# Mutating an antibody Fv against an ASCH domain

The starting design is an antibody Fv set against an ASCH domain-containing protein from the Patescibacteria group. All structures and effects here come from a structural model: plausible predictions, none checked by experiment.

Target: MGEIITYKSSPISKYCQMKFGDGDRILISVARSGIKIVKLKWAGLVPSETIFQISTADLFSDNYKFARGRLTERSFALDMLDVFKEIFLKLDSLNEVKEELNLIFVK

Starting design: VH: EVQLVESGGGVVQPGRSLRLSCAASGFTFSDNGMHWVRQAPGRGLEWVAVISYDGSYKHYVDSVKGRFTISRDNSKNTLYLQMNSLRAEDTAVYFCASQQFPDLLAVFYWGQGTLVTVSS VL: DIQMTQSPSSLSASVGDRVTITCRASQSISDYLNWYQQKPGKAPNLLIFAASNLESGVPSRFSGSGSGTEFTLTISSLQPEDFAAYYCLQNWSLQRTFGQGTRLEIK

A model of the two together, with the target as the first chain:
């Protein structure tokens, strides 16, 4: 099971740091340009790998089957972070996170 | 509200030691990396040291390696800097800073600083 | 070690001016760059994180841009309270490094 270390939301940004049973940490964030998920290294001191990144425009147009009732691309991205958080809470490792992201998105 | 309060600064002679403390509140101290940053009078900011959330990882700027030791006590929500063999060029305001994750990695929230003056 | 070269080192400007401050990294740091404002006798305050995201409560006249090696802080219409020192900080490596700083003074 994933564990939430930090979760913060504001009108313009949202982020969630999660830790898994295998010791890996990730940071999920919504920034000006979209959603970014990075692996953390050295007990969270630095980034080490970009796991996933998508712009708000691409996320919206990629039509991940998310509801289309949102007024802005940023509002959609903020909600998508919560979707990822709920999915990843059920996973045991970073490898499972990567597998889930590959299933969700065509690359 | 994140609060960081430094203490332990003072006036000391070269070659002496000081121990700085930083009391933290308003966040989960034990999950965050912590930093020391210093500023000599009239000068820019200089990063000094970092310690991981559990203390397993530490790193220092070259000018203080072997003389300064960063440490933390998570049961007391306190960060420390042991400064040995102090030199005149170590004279600075020393800031405690927390590594927070509003979106990505090292978002520094700062204390008010404590002055260390090394002079004869 | 990643060197951060900040320019200009000082700048005189009038209220209402558009001001631009730059930082150049000696190697790519992706978007792992913060901007800070520091007033005399005070601790630095975070303005911008991840190159372009405004911290909560920062006025919208502040903006950040760039990625890789070139980064810019812009104040679109300078206000009296903006006369301060400004610093960039890279967060890519364990050994964090600040730019040399920019003193913004009233003309």
């Amino acid at each position: 099971m994933g564990e939430i270390i930090t979760y913060k939301s504001s009108p313009i940004s949202k982020y969630c740091q999660m830790k898994f049973g295998d010791g890996d940490r990730i940071l999920i964030s919504v920034a000006r340009s979209g959603i970014k998920i990075v692996k953390l290294k050295w007990a969270g001191l630095v980034p080490s790998e970009t796991i996933f990144q998508i712009s708000t425009a691409d996320l919206f147009s990629d039509n991940y089957k998310f509801a289309r009732g949102r007024l802005t691309e940023r509002s959609f991205a903020l909600d998508m972070l919560d979707v990822f958080k709920e999915i990843f809470l059920k996973l045991d490792s970073l490898n499972e996170v990567k597998e889930e992201l590959n299933l969700i998105f065509v690359k | 509200e994140v609060q960081l309060v430094e203490s332990g600064g003072g006036v000391v002679q070269p070659g002496r030691s000081l121990r700085l403390s930083c009391a933290a509140s308003g966040f989960t101290f034990s999950d965050n990396g912590m930093h020391w940053v210093r500023q000599a009078p009239g000068r820019g900011l200089e990063w000094v040291a970092v310690i991981s959330y559990d203390g397993s990882y530490k790193h220092y700027v070259d000018s203080v390696k072997g003389r300064f030791t960063i440490s933390r006590d998570n049961s007391k929500n306190t960060l420390y800097l042991q400064m040995n063999s102090l030199r005149a060029e170590d004279t600075a305001v020393y800031f405690c800073a927390s590594q927070q994750f509003p979106d990505l990695l090292a978002v520094f929230y700062w204390g008010q600083g404590t002055l260390v003056t090394v002079s004869s | 070690d990643i060197q951060m070269t900040q320019s200009p080192s000082s700048l005189s400007a009038s209220v209402g001016d558009r001001v631009t401050i730059t930082c150049r990294a000696s190697q790519s740091i992706s978007d792992y760059l913060n901007w800070y404002q520091q007033k005399p006798g005070k601790a630095p305050n975070l303005l911008i994180f991840a190159a372009s995201n405004l911290e909560s409560g920062v006025p919208s006249r502040f903006s950040g841009s760039g990625s890789g090696t070139e980064f810019t802080l812009t104040i679109s219409s300078l206000q009296p309270e903006d006369f301060a020192a400004y610093y960039c900080l890279q967060n890519w490596s364990l050994q964090r490094t600040f730019g040399q700083g920019t003193r913004l003074e009233i003309k």

Numbering runs sequentially along each chain. H: and L: mark the heavy and light chains, and unprefixed residues belong to the target.

The Fv surrounds the target's W42–P47 stretch. H:V50, H:S52, H:Q99 and L:L94 pack against L45, while H:Q99 and L:R96 hydrogen-bond to the backbone there. H:Y57 meets W42, and L:Y32 and L:W92 meet P47. Farther out, H:F101 touches L27 and L:D31 forms a salt bridge with K36. This design is the current lead until a mutant outperforms it.

## H:I51G/H:S52D/H:F101G/H:L105R

Problem: What does H:I51G/H:S52D/H:F101G/H:L105R do to predicted affinity?

Solution: It reduces it sharply, and no reliable pose emerges. H:F101 loses the ring that lay on L27, while charges arrive at H:52, beside L45, and H:105, near L27 and P47. These greasy surroundings probably suit neither charge, though no single mutation can be blamed.

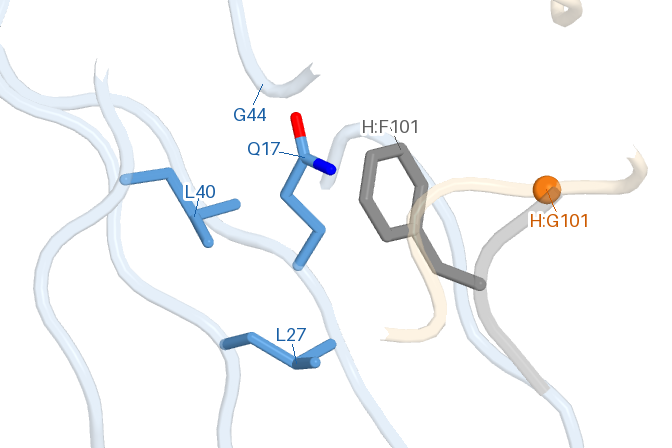
H:F101G is shown with Q17, L27, L40 and G44, with the old side chain gray, the new one orange and target residues blue. Throughout, dashed lines are the polar contacts of just the one model drawn; the text counts only contacts that most of the models share.

## L:N53D/L:E55Q

Problem: Summarise the predicted binding consequence of L:N53D/L:E55Q.

Solution: Enhanced binding is predicted, and this becomes the current lead. In CDR-L2, L:N53 only grazed R32, whereas L:D53 packs against it, plausibly helped by their opposite charges. L:55 has no lasting contact either way. Elsewhere, H:D31 gains T6, H:Y53 gains I5 and H:L104 gains Y15.

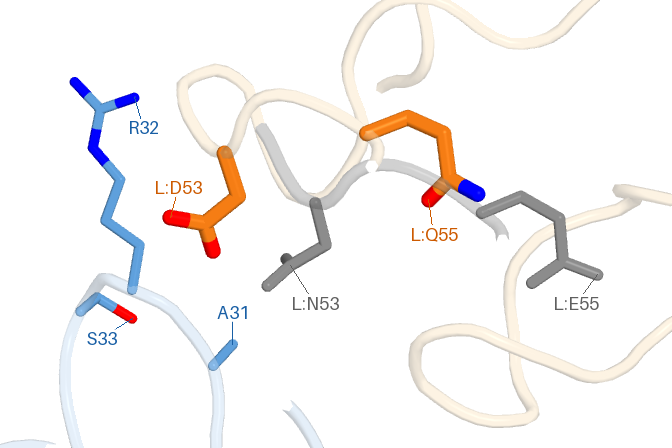
L:N53D and L:E55Q are shown with A31, R32 and S33.

## H:D31Y/H:Q100E/H:L105W/L:D31Q

Problem: Is binding predicted to get worse or better with H:D31Y/H:Q100E/H:L105W/L:D31Q?

Solution: Much worse, most likely. H:Y31 gives up the aspartate's hydrogen bond to T6, and neutral L:Q31 cannot keep the K36 salt bridge. Bulky H:W105 retains L27 and P47 but loses V46, and H:E100 leaves Y15. The lost polar pairings may well contribute.

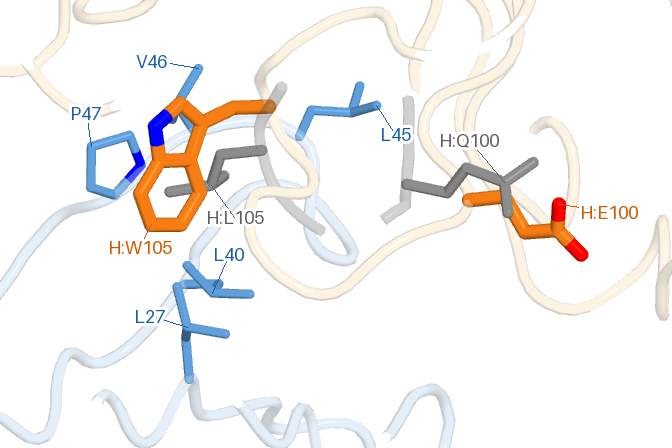
H:L105W and H:Q100E appear with L27, L40 and L45–P47, the old binder laid onto the new pose.

## L:F49M/L:L54F/L:L94I/L:R96P

Problem: What does L:F49M/L:L54F/L:L94I/L:R96P do to modelled affinity?

Solution: It reduces it greatly, leaving the placement uncertain. Proline cannot supply L:R96's hydrogen bond to the L45 backbone, making it a likely culprit. However, L:L94's fit against W42, L45 and V46 is also at stake, as are L:F49 on A31 and L:L54 near R32.

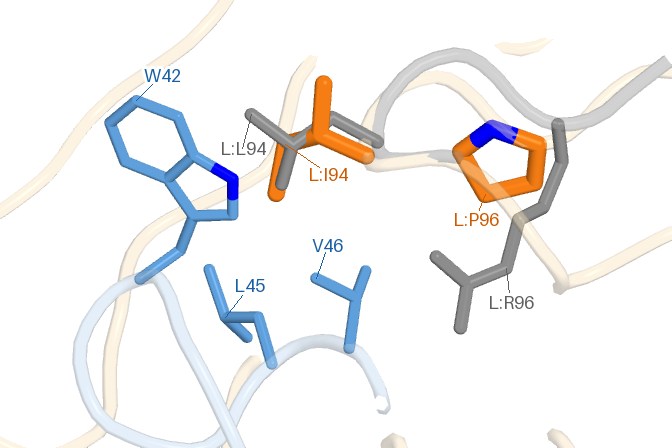
L:L94I and L:R96P are shown with W42, L45 and V46.

## H:D31S/H:S52M/H:Y53D/H:F101E

Problem: Summarise the expected binding consequence of H:D31S/H:S52M/H:Y53D/H:F101E.

Solution: Greatly reduced binding is expected. In the current lead, H:F101 spans K8, S10, S13 and Y15; glutamate keeps only K8, through a salt bridge. H:D53 loses the tyrosine's packing and its R25 hydrogen bond, H:S31 loses the bond to T6, and H:M52 trades L45 for A43. The new charge pair apparently cannot repay so much.

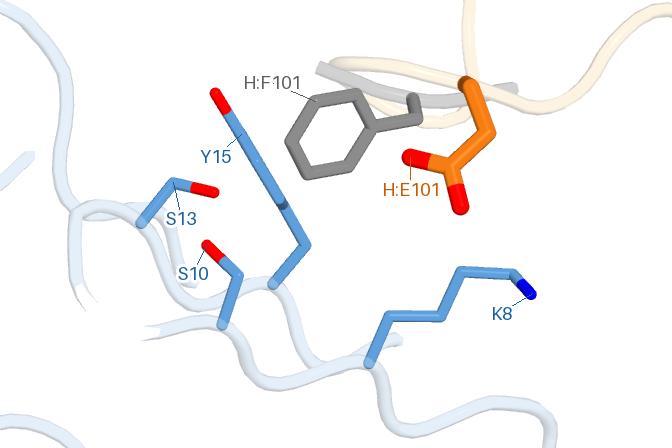
H:F101E is shown with K8, S10, S13 and Y15.

## H:P102E

Problem: Does predicted binding get worse or better with H:P102E?

Solution: Worse, most likely. Glutamate packs on Y15, which the proline only brushed, but H:L104 loses that same residue. The proline's rigidity may help arrange CDR-H3 in the current lead.

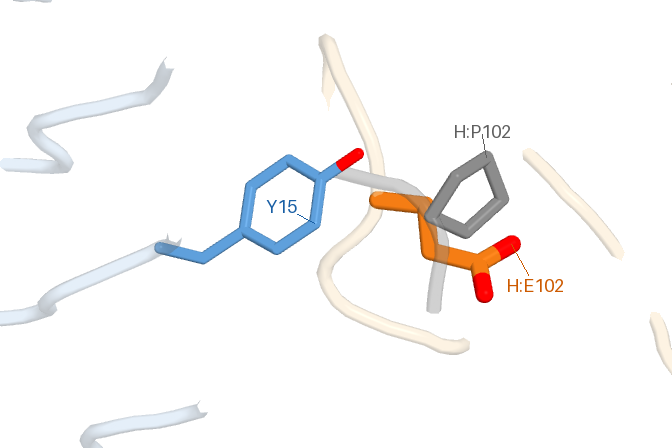
H:P102E is shown with Y15.

## H:F101Y/H:P102E

Problem: What does H:F101Y/H:P102E do to predicted affinity?

Solution: It reduces it. H:Y101 leaves the K8–Y15 patch to pack on L27 and hydrogen-bond to the G44 backbone, while H:E102 merely skims K8 and Y15. H:D103 and H:L104 find new partners, but H:L104 loses Y15 and H:L105 loses L27 and V46. The loop seems to settle less favorably.

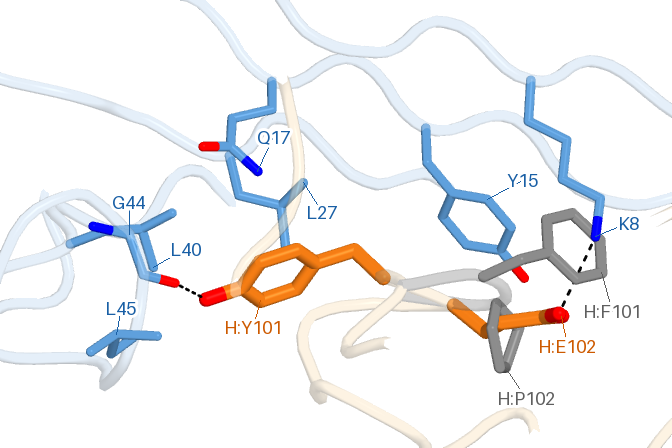
H:F101Y and H:P102E appear with K8, Y15, L27 and G44, the old binder laid onto the new pose.

## H:S52Y/H:Q99S/L:Y32I/L:D53T

Problem: Summarise the modelled binding consequence of H:S52Y/H:Q99S/L:Y32I/L:D53T.

Solution: Much weaker binding is predicted, with no dependable pose. Serine is probably too short for H:Q99's bonds to the G44 and L45 backbone, and tyrosine at H:52 may crowd L45. L:I32 lacks the hydroxyl that bonded to K36, and L:T53 removes the charge beside R32.

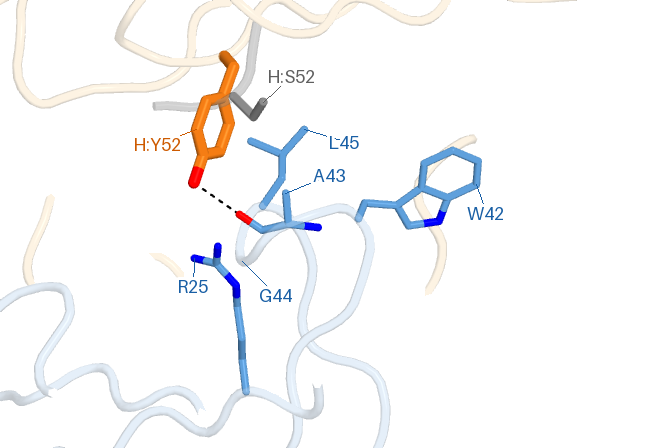
H:S52Y is shown with R25 and W42–L45.

## H:P102S

Problem: Is binding expected to get worse or better with H:P102S?

Solution: Worse, most likely. Serine also packs on Y15, yet H:D31 loses T6, H:Y53 loses I5 and H:L105 loses L27. Since a small neutral residue suffers too, loss of the proline explains both single mutants better than added charge does.

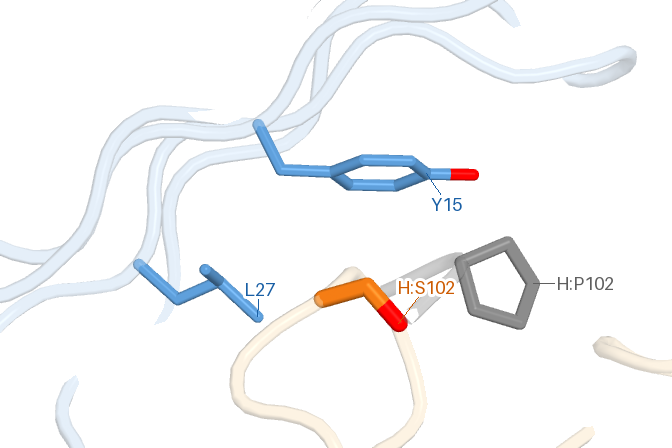
H:P102S appears with Y15 and L27, the old binder laid onto the new pose.

## H:G55S/H:P102E

Problem: What does H:G55S/H:P102E do to computed affinity?

Solution: It reduces it. H:55, in CDR-H2, stays clear of the target. H:E102 forms a salt bridge with K8 and H:F101 gains L27, but H:Y53 loses I5, H:L104 loses Y15 and L:Y32 loses its K36 bond. Again, pairing with K8 appears insufficient.

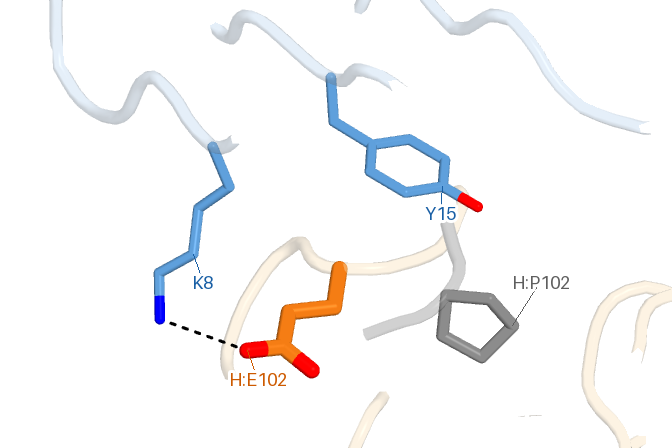
H:P102E is shown with K8 and Y15.

## H:Y57F/H:L105F/L:Y32L/L:S56T

Problem: Summarise the predicted binding consequence of H:Y57F/H:L105F/L:Y32L/L:S56T.

Solution: Sharply reduced binding is predicted, and the model cannot place the Fv with confidence. H:L105 fitted among L27, V46 and P47, where a ring may be too large. L:L32 removes both the aromatic face on P47 and the hydroxyl for K36. The subtler mutations, H:Y57F by W42 and L:S56T near I12, cannot be judged separately.

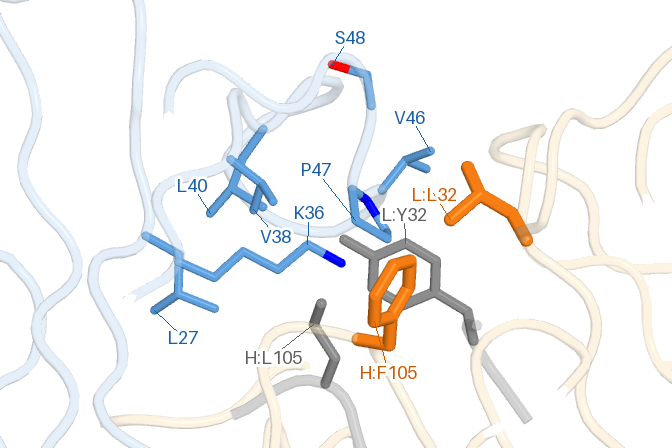
H:L105F and L:Y32L are shown with L27, K36, V46 and P47.

## L:D53N/L:L94P

Problem: Does modelled binding get worse or better with L:D53N/L:L94P?

Solution: Far worse, most likely, with no clear pose. L:D53N removes the charge beside R32, but the starting design docked with asparagine there. Suspicion therefore falls on L:L94P, which shortens the side chain covering W42, L45 and V46 and constrains CDR-L3.

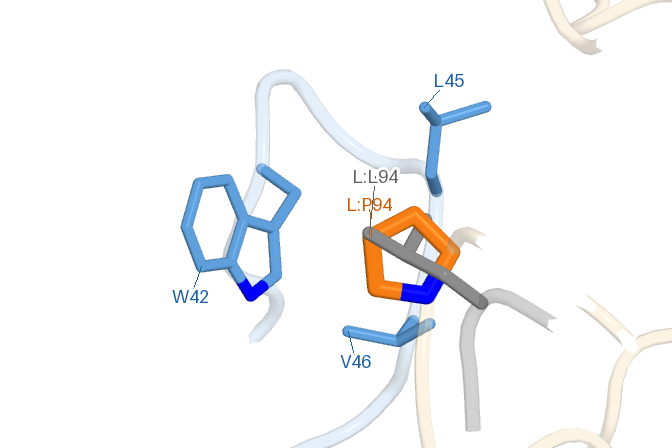
L:L94P is shown with W42, L45 and V46.

## H:Q100L/H:F101Y/H:D103L/L:D53T

Problem: What does H:Q100L/H:F101Y/H:D103L/L:D53T do to expected affinity?

Solution: It reduces it severely, and the docking becomes unreliable. H:Q100 and H:D103 only brushed the target around Y15, whereas H:F101 packed there and L:D53 lay against R32. A reshaped CDR-H3 and the lost charge could both matter, but the contacts cannot settle it.

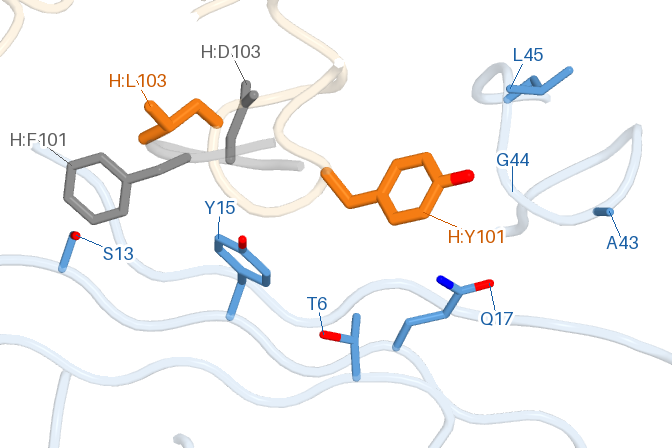
H:F101Y and H:D103L appear with T6, S13, Y15 and Q17, the mutant laid onto the earlier design's pose.

## H:G33A/H:F101Y/H:P102E/H:F108G

Problem: Summarise the computed binding consequence of H:G33A/H:F101Y/H:P102E/H:F108G.

Solution: Enhanced binding is predicted, making this the current lead. H:Y101 now packs on T6, Y15, Q17 and L27 and hydrogen-bonds to Q17, while H:E102 rests on Y15. H:L105 gains L40, H:L104 trades Y15 and L27 for K36, and L:D53 bonds to the S33 backbone, though H:Q99 stops packing on L45.

H:F101Y/H:P102E alone fared worse, so the difference lies with H:G33A, H:F108G or both. H:33 still only grazes L45 and H:108 has no steady contact, so they may act by letting CDR-H3 adopt a shape that suits the tyrosine and no longer needs proline.

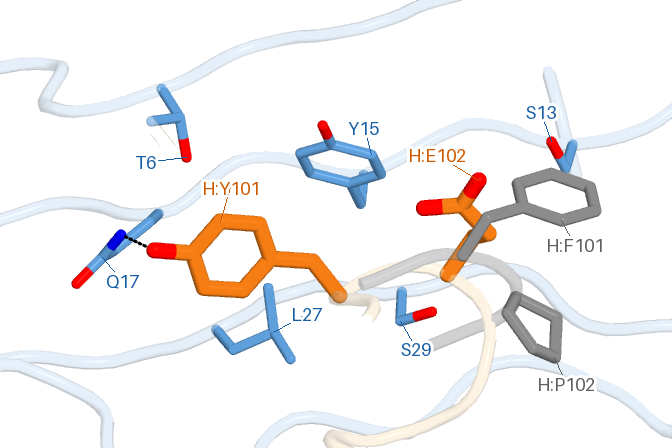
H:F101Y and H:P102E appear with T6, Y15, Q17 and L27, the old binder laid onto the new pose.

## H:Y101H/L:S93L

Problem: Is predicted binding worse or better with H:Y101H/L:S93L?

Solution: Much worse, most likely. The smaller, more polar histidine keeps none of the tyrosine's contacts, and H:L104 moves onto T6 and L27, leaving K36. L:93 only skims V46 before and after, so H:Y101H is the likelier cause.

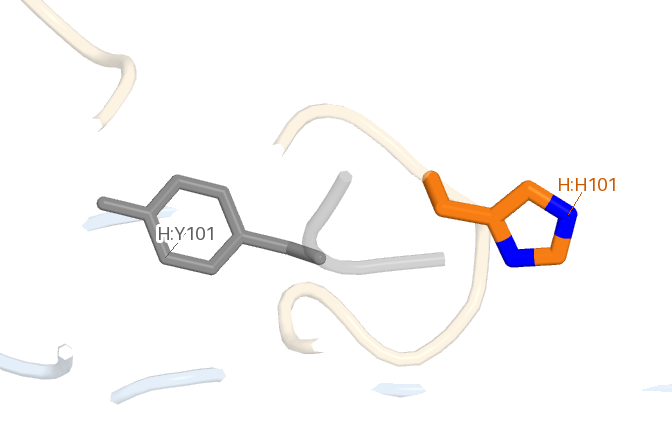
H:Y101H appears with the old binder laid onto the new pose and no target residue near enough to draw.

## H:D103L

Problem: What does H:D103L do to predicted affinity?

Solution: It raises it, and the mutation is kept. Neither side chain at this CDR-H3 position holds a steady target contact. Neighboring H:E102 gains a hydrogen bond to S13, while L:F49 loses A31 and L:D53 loses its bond to the S33 backbone. Removing an adjacent negative charge may help H:E102 settle, but the contacts explain little here.

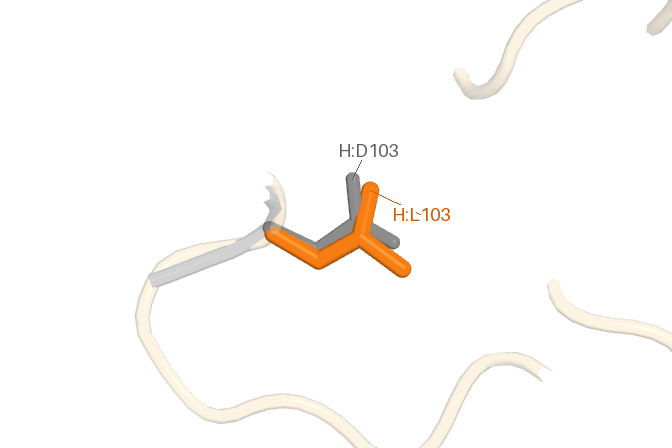
H:D103L is shown with no target residue near enough to draw.

## What the predictions favor

The best design carries H:G33A/H:F101Y/H:P102E/H:D103L/H:F108G and L:N53D/L:E55Q. It is predicted to bind far better than the start, with a confidently modelled interface.

Final design: VH: EVQLVESGGGVVQPGRSLRLSCAASGFTFSDNAMHWVRQAPGRGLEWVAVISYDGSYKHYVDSVKGRFTISRDNSKNTLYLQMNSLRAEDTAVYFCASQQYELLLAVGYWGQGTLVTVSS VL: DIQMTQSPSSLSASVGDRVTITCRASQSISDYLNWYQQKPGKAPNLLIFAASDLQSGVPSRFSGSGSGTEFTLTISSLQPEDFAAYYCLQNWSLQRTFGQGTRLEIK

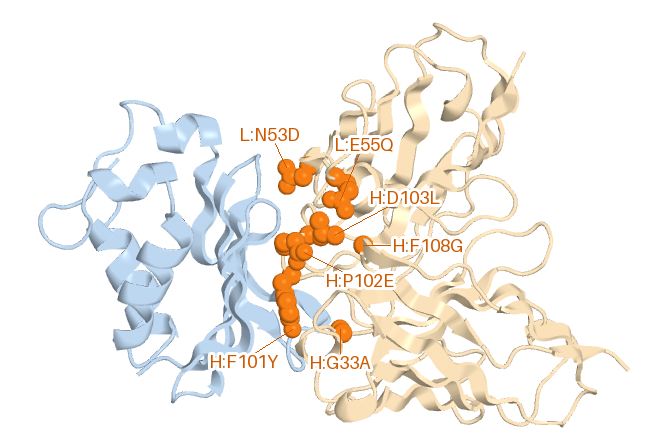
The whole final complex has the target in pale blue, the binder in pale orange and side chains differing from the start as orange spheres.

The predictions favor close packing around W42–P47: leucines at L:94 and H:105, aromatics at H:57, L:32 and L:92, and compact H:V50 and H:S52 against L45. H:Q99 and L:R96 supply long side chains that hydrogen-bond to the G44 and L45 backbone.

Beside this core, the model favors tyrosine at H:101, whose ring and hydroxyl suit the mixed surface of T6, Y15, Q17 and L27, and at H:53, which reaches I5, A43 and R25. Aspartates at L:31 and L:53 complement K36 and the R32–S33 loop.

Mutants with proline at L:94 or L:96, bulk or charge at H:52 or H:105, or a smaller residue at H:101 all fare poorly in prediction, although each carries other mutations too. Avoid trading broad packing for a salt bridge to K8, and treat CDR-H3 as a unit: H:F101Y/H:P102E is favored only alongside H:G33A/H:F108G.